# Mutating a nanobody against a LAGLIDADG homing endonuclease domain protein

The target is a homing endonuclease LAGLIDADG domain-containing protein from Mycobacteriaceae.

Target sequence: MKEATEDFVRGLIHSDGCRVVANDRGVKSIRYHFTNHSEDILNLFTAALDWLGIPWTRSTKYVVSIYRKAATARLDEFIGPKV

Starting nanobody, numbered sequentially along the chain: QVQLVESGGGSVQAGGSLRLSCAASGNVDSILMIGWFRQAPGKEREGVAALLIAIGNTYYADSVKGRFTVSLDNAKNTVYLQMNSLKPEDTALYYCAAIEWLKGSGYQRNGRFKYWGQGTQVTVSA

The two are predicted to dock like this:
């Protein structure tokens, strides 16, 4: 079920992620970043994204980033404010 | 370096049950997730169920929740899909697929399901 996978991703982003508004030469865009020093946790996070069909990039050793417009819009559908 | 072989497909009447197997060989320690997919003629391939091997988390499509169960036999390196209360709409070619653990660090693109079996046919008659 996608809902259970969405709950898993939401929990990780609320714990160790952030949503930012980037300004690139006057063009605003949404980006999500998930940071963790555990390779295992990064792999679990990206596997869940793969199941949801959400593309990602390993932007640094410890950071997974999502910035394609369709991908961030998809995350916005279920990522809510941190509780 | 991972090979996947599905088995257990066949014909069954509506309401019946089948158990599919996905046997993994090769570098099986590299597998992070096994997913089950299906494709009916003229339709796009869709995800059915998946298992995160290391932590046991399972995921199901809404259309199969409560009827299908995925499980793992570590000793046999085999993932099962138990399909109960089958419907004609479940008729499809069923595939298992695997995602590997990412090794190393640095920049990488997404890790889509990389290894695929050849599929096993499930036919459910009314």
């Amino acid at each position: 079920m996608k809902e259970a996978t969405e709950d898993f991703v939401r929990g990780l982003i609320h714990s160790d992620g952030c949503r930012v508004v980037a300004n690139d030469r006057g063009v605003k865009s949404i980006r999500y970043h998930f940071t963790n020093h555990s390779e295992d946790i990064l792999n679990l996070f990206t596997a869940a994204l793969d199941w949801l069909g959400i593309p990602w990039t390993r932007s640094t050793k410890y950071v997974v980033s999502i910035y394609r417009k369709a991908a961030t819009a998809r995350l916005d559908e279920f990522i809510g404010p941190k509780v | 370096q991972v090979q996947l072989v599905e088995s257990g497909g066949g014909s069954v009447q509506a309401g019946g049950s089948l158990r599919l197997s996905c046997a993994a060989s090769g570098n099986v320690d590299s597998i992070l997730m096994i997913g089950w997919f299906r494709q009916a003629p003229g339709k796009e391939r869709e995800g059915v169920a998946a298992l995160l091997i290391a932590i046991g988390n399972t995921y199901y499509a809404d259309s199969v929740k409560g009827r299908f169960t995925v499980s793992l036999d570590n000793a046999k390196n085999t993932v099962y899909l138990q399909m109960n209360s089958l419907k004609p709409e479940d008729t499809a070619l069923y595939y298992c697929a695997a995602i590997e653990w990412l090794k190393g660090s640095g920049y990488q693109r997404n890790g889509r399901f990389k290894y695929w079996g050849q599929g096993t046919q499930v036919t459910v008659s009314a």

All structures and outcomes here are a model's predictions, and none comes from an experiment.

## Step 1: S105K

The mutation S105K underperforms the starting design in silico. The binder's S105, in CDR3, only grazes target K61, and with lysine there the model cannot place the nanobody reliably. Repulsion between neighboring lysines is a plausible cause. The starting sequence remains the working design.

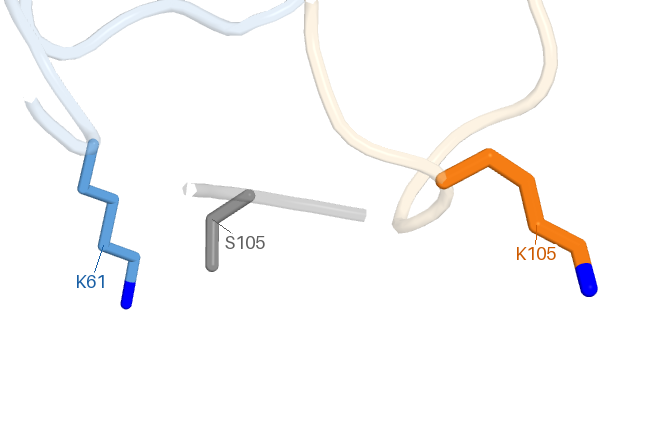
S105K laid onto the earlier design's pose, with the old side chain in gray, the new one in orange and target K61 in blue. Only one of the repeated predictions is pictured each time, with dashes for its possible hydrogen bonds; only those that persist from model to model count as bonds in the text.

## Step 2: G104T

Predicted affinity is lower with G104T. The CDR3 glycine lightly touches target E39 and R58, while the threonine variant has no dependable pose. The loop may need glycine's backbone freedom, or may lack room for a branched side chain. G104 stays.

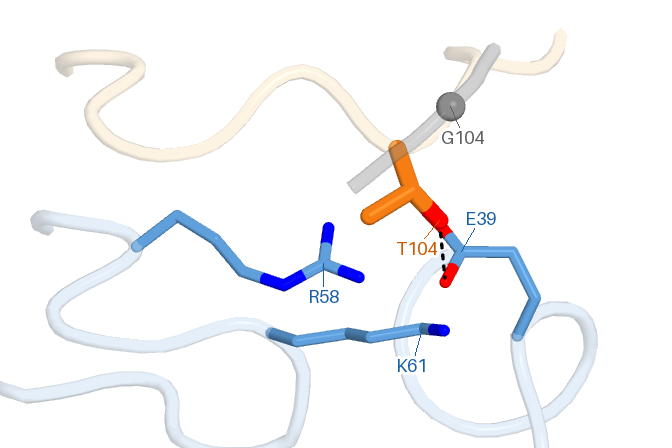
G104T with target E39, R58 and K61.

## Step 3: Y59D

Y59D, in CDR2, is predicted to stabilize the complex. The tyrosine rests against target A4, T5 and W51. Aspartate lies against target K2, A4 and T5, and hydrogen-bonds to the backbone of A4 and T5 and the side chains of T5 and W51. A small carboxylate probably suits this spot because the start of a helix exposes backbone NH groups.

In the binder's framework, D62 gains packing and a hydrogen bond to the backbone of target M1, while K65 leaves M1 for a salt bridge with target E3. Y59D enters the working design.

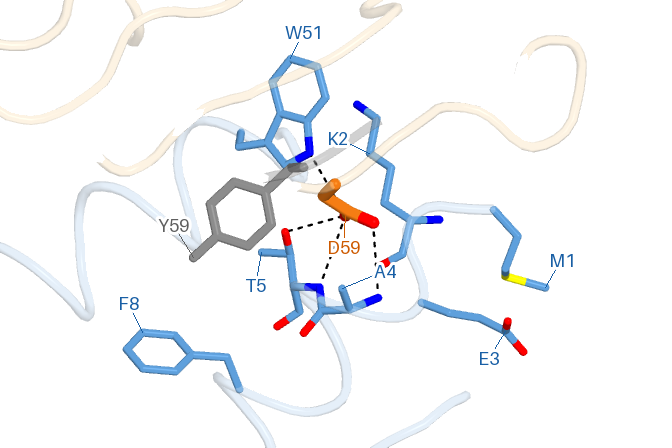
Y59D with target M1 through T5, F8 and W51.

## Step 4: I99V, R109T and R112E

Together, I99V, R109T and R112E are expected to reduce affinity sharply. In the working design, binder I99 sits against target A47 and D50, while R109 brushes target W56 and R112 brushes D50. The variant yields no trustworthy complex. Glutamate could repel D50 and valine could loosen the packing, but their effects cannot be separated. None is kept.

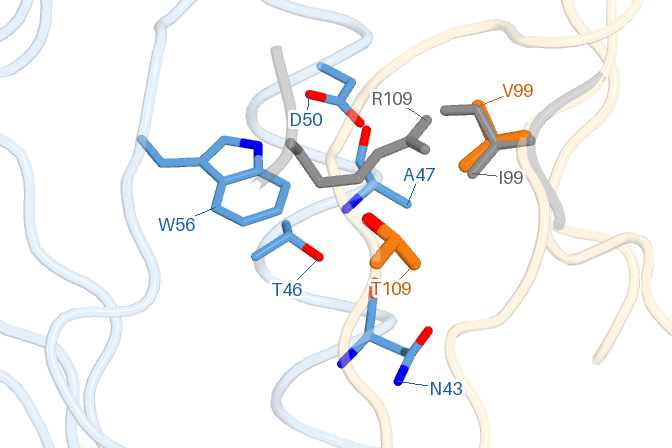
R109T and I99V laid onto the earlier pose, with target A47, D50 and W56.

## Step 5: D59Y, I99K and R112K

The combination of D59Y, I99K and R112K underperforms badly in silico and is dropped. No reliable pose emerges. Tyrosine removes the carboxylate that bonds to the target's N-terminal helix, and I99K puts a charge where a hydrocarbon meets target A47 and D50. Either could be costly, as could R112K, although it preserves the positive charge near D50.

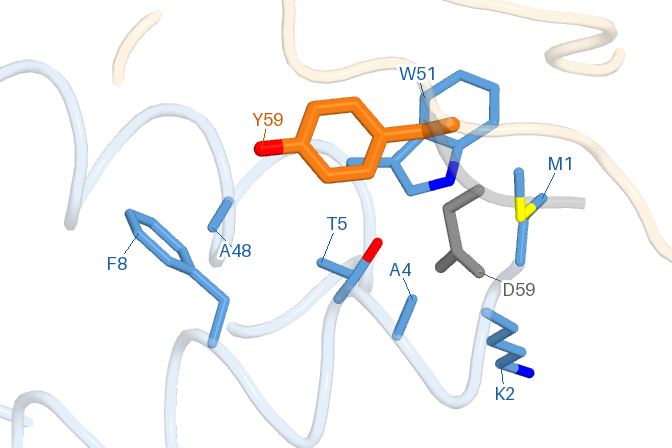
D59Y with target K2, A4, T5 and W51.

## Step 6: L32Q and I99V

Pairing L32Q with I99V is expected to hurt considerably. The binder's L32, in CDR1, lies on target N43 and A47, and its I99 also covers A47. With one made polar and the other shorter, the model finds no convincing arrangement, perhaps because this helix face needs close hydrophobic cover. Both original residues stay.

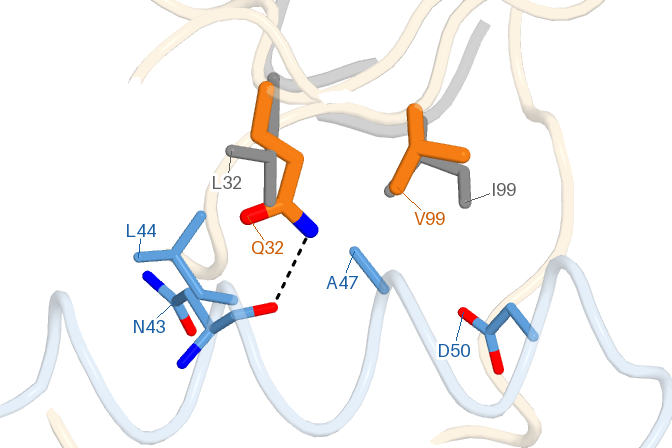
L32Q and I99V with target N43, L44, A47 and D50.

## Step 7: R109A

R109A leaves predicted affinity about the same. Arginine and alanine both merely skim target W56, and binder L102 picks up contact with that tryptophan. The long side chain appears dispensable, but the working design retains R109.

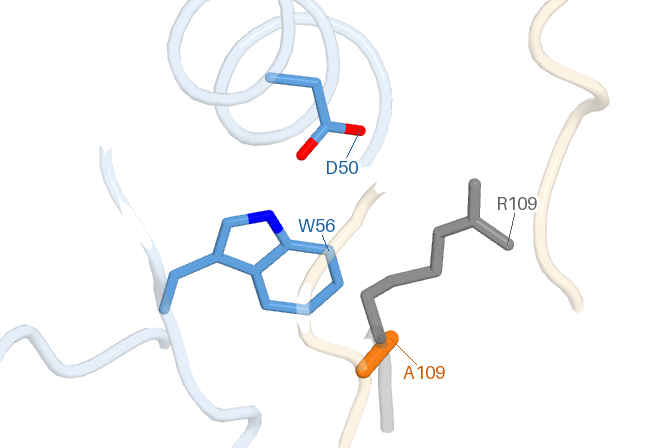
R109A with target D50 and W56.

## Step 8: G35T and R112K

G35T with R112K is predicted to destabilize the complex severely. Binder G35 makes marginal contact with target W51, as R112 does with target D50, and the variant cannot be placed with confidence. Threonine might crowd W51, though R112K could also be responsible. Neither is carried forward.

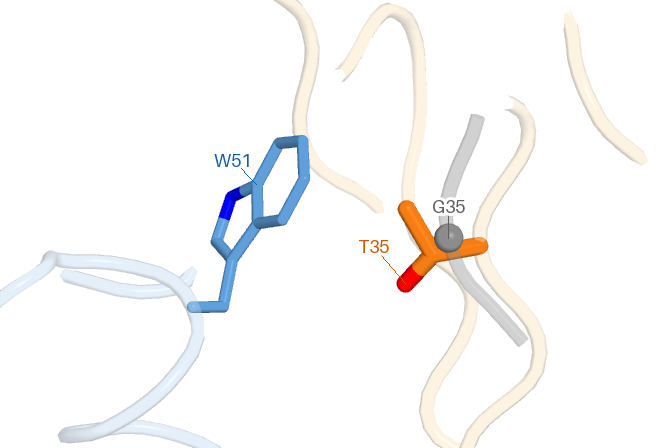
G35T with target W51.

## Step 9: N57Q

Predicted affinity is higher with N57Q. The CDR2 asparagine hardly reaches target F8, whereas glutamine settles against it. The extra methylene probably supplies reach while preserving the polar amide. Q57 joins D59 in the working design.

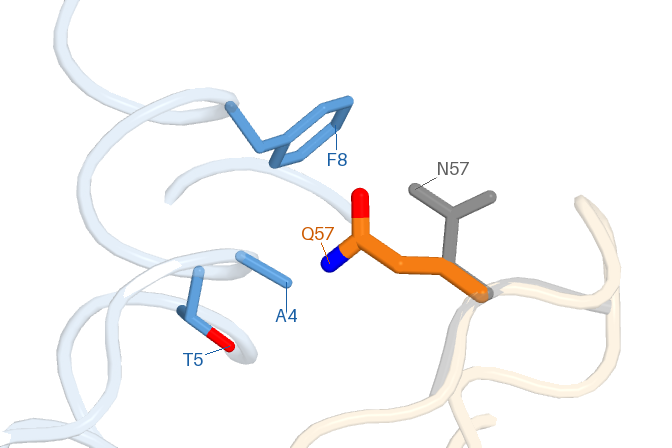
N57Q with target A4, T5 and F8.

## Step 10: G106Y and R109V

G106Y and R109V together are expected to reduce affinity. Binder position 106 goes from grazing target R58 to leaning on target W56, and valine removes a positive charge close to target R68. Both changes look useful, but binder N110 loses its backbone-to-backbone hydrogen bond with W56, which may outweigh them. The pair is set aside.

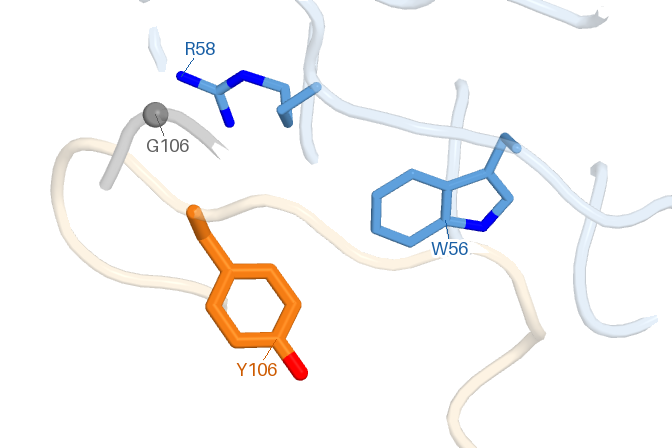
G106Y with target W56 and R58.

## Step 11: A54T and F113M

With A54T and F113M, predicted affinity is much lower. Binder position 54 stays at the fringe of target L44. F113 covers target D50 and W51, while methionine reaches only W51. Although binder L102 gains contact with target W56, N110 loses its backbone bond there, and binder L52 leaves target F8 and L44. These scattered losses suggest a shifted interface, without showing which mutation causes it. Both are discarded.

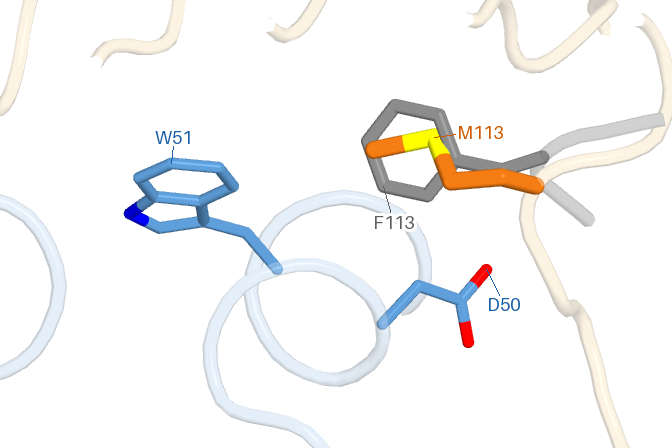
F113M with target D50 and W51.

## Step 12: L32W and Y107K

L32W plus Y107K underperforms by a wide margin in silico. Beforehand, binder L32 fits against target N43 and A47, and Y107 just reaches target R58 and S59. Afterward there is no credible pose. Tryptophan may be too bulky for the helix face, but the lysine's share is unknown. The working design is unchanged.

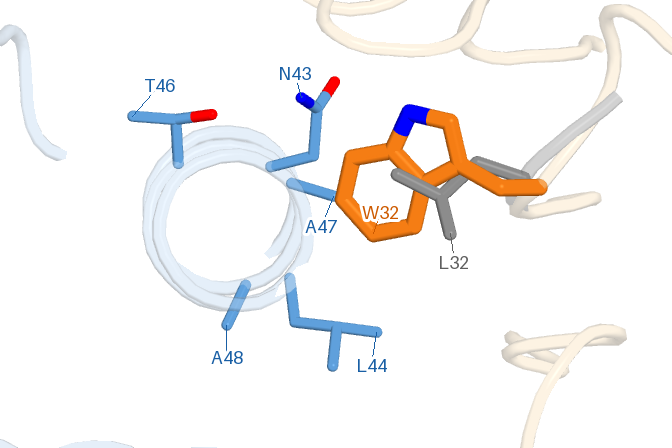
L32W laid onto the earlier pose, with target N43, L44 and A47.

## Step 13: L52M, G106S and R109A

The variant carrying L52M, G106S and R109A outperforms the working design in silico. In CDR2, methionine keeps leucine's contacts with target F8 and L44 and extends to A48, as a flexible hydrophobic chain can. S106 gives up glycine's faint contact with target R58, and A109 removes the like charge near target R68. Binder Y107 gains packing with target N43, while Q108 loses it with target W56.

R109A alone is neutral in step 7, which hints at a role for the other mutations without isolating either. All three are adopted.

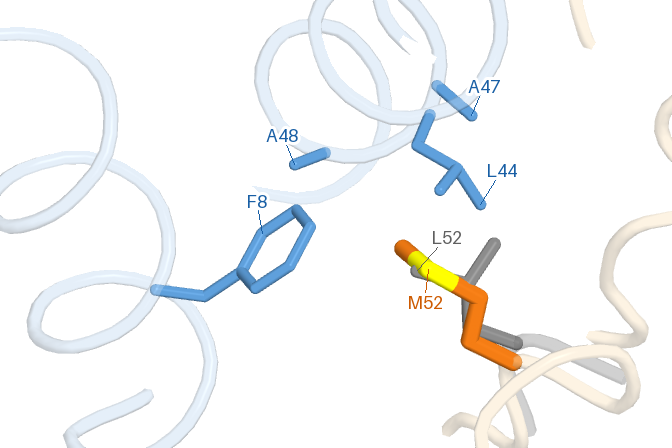
L52M with target F8, L44, A47 and A48.

## Step 14: D59Y and A109R

The reversions D59Y and A109R are expected to hurt. Tyrosine still touches target A4, T5 and W51 but lacks aspartate's hydrogen bonds, and arginine only skims target W56 and T57. Binder M33, M52 and Q57 also lose contact with target A47, F8 and A4, respectively. Steps 3 and 7 make position 59 the likelier cause. D59 and A109 stay.

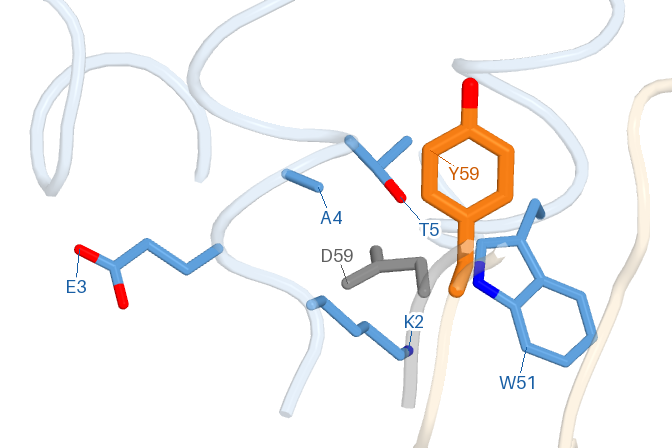
D59Y with target K2, E3, A4, T5 and W51.

## Step 15: I34V

I34V is essentially neutral in silico. Neither residue at this CDR1 position makes lasting contact with the target, so trimming a carbon plausibly goes unnoticed at the interface. The working design keeps I34.

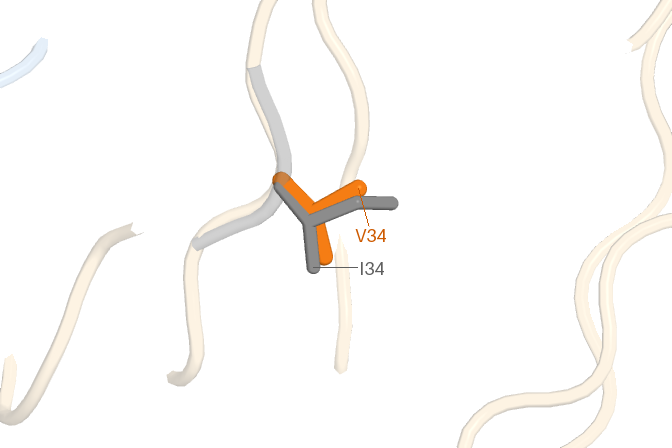
I34V, with no target residue near enough to draw.

## Step 16: D29R and T58I

D29R together with T58I is expected to enhance affinity. Binder position 29 has no stable target contact before or after, and position 58 only brushes target A4 in either form. Binder D59 even loses a hydrogen bond to the backbone of target E3. The contacts do not explain the gain. Both mutations are carried forward.

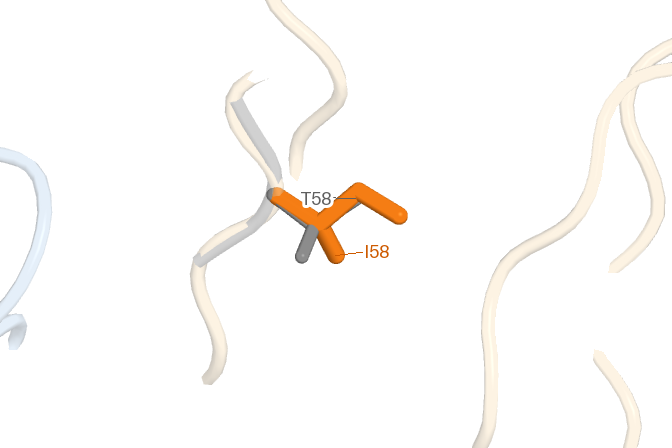
T58I, with no target residue within drawing range.

## Step 17: R112L

R112L is predicted to destabilize the complex strongly. Though peripheral in earlier poses, binder R112 now hydrogen-bonds to target N43 and T46, bonds to D50 through its own backbone, and lies against D50 and W56. Leucine, whose side chain cannot donate hydrogen bonds, keeps only a glancing contact with D50.

Binder Y107 also loses its packing with target L42 and T46 and its hydrogen bond to R58, suggesting that arginine helps organize CDR3. New contacts from binder Q57 to target F8 and from I99 to target D50 evidently do not compensate. R112 stays.

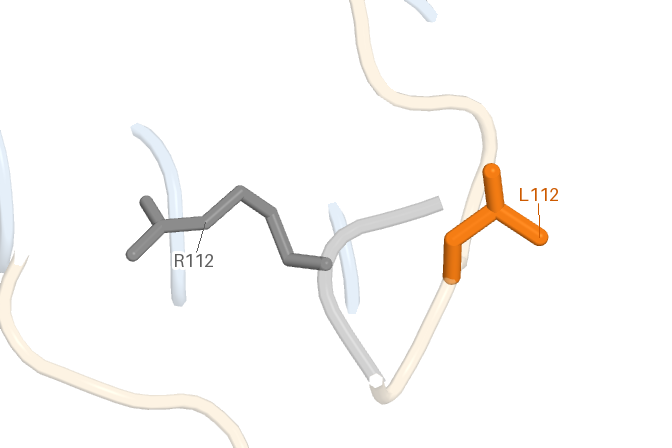
R112L, with the old binder laid onto the new pose and no target residue close enough to show.

## The final design

The best design comes from step 16 and far outperforms the start in silico, with a confidently modelled interface. It carries D29R, L52M, N57Q, T58I, Y59D, G106S and R109A.

Final sequence: QVQLVESGGGSVQAGGSLRLSCAASGNVRSILMIGWFRQAPGKEREGVAALMIAIGQIDYADSVKGRFTVSLDNAKNTVYLQMNSLKPEDTALYYCAAIEWLKGSSYQANGRFKYWGQGTQVTVSA

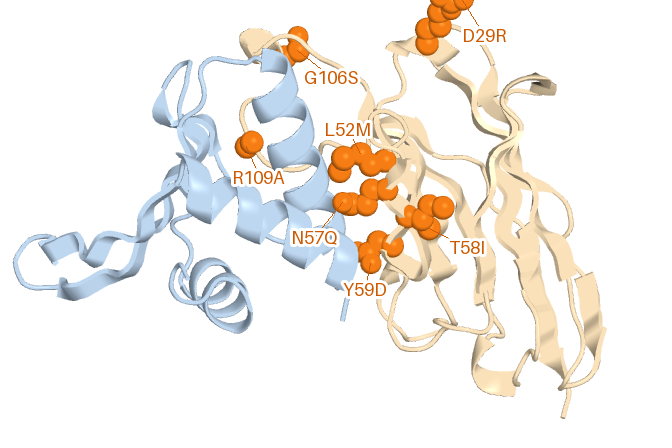
The final complex, with the target in pale blue, the binder in pale orange and side chains that differ from the start as orange spheres.

## What this target wants from a binder

At the target's N-terminus, the predictions favor a short hydrogen-bond acceptor. Binder D59 engages the backbone of target A4 and T5 and the side chains of T5 and W51, supported by binder D62 and K65 at target M1 and E3. Glutamine is preferred to asparagine at binder position 57, although its final contact is target A4 rather than F8.

Across the target's helices, they favor closely fitted hydrophobic side chains. Binder L32, M33, I99 and W101 cover the face running from target D40 to A47. Binder M52 spans target F8, L44 and A48, with I55 also on F8, while binder F37, A50 and F113 surround target W51.

In CDR3, they favor arginine at 112, bonded to target N43 and T46, and a loop shape that pairs the backbones of binder Q108 and N110 with target R58 and W56. Binder Y107 adds hydrogen bonds to target E39, N43 and R58, and glycine suits position 104.

The predictions argue against leucine at binder position 112, tyrosine at 59, threonine at 104 and lysine at 105. Replacing binder L32, G35, I99 or F113 also looks risky, though that evidence comes only from combined mutations.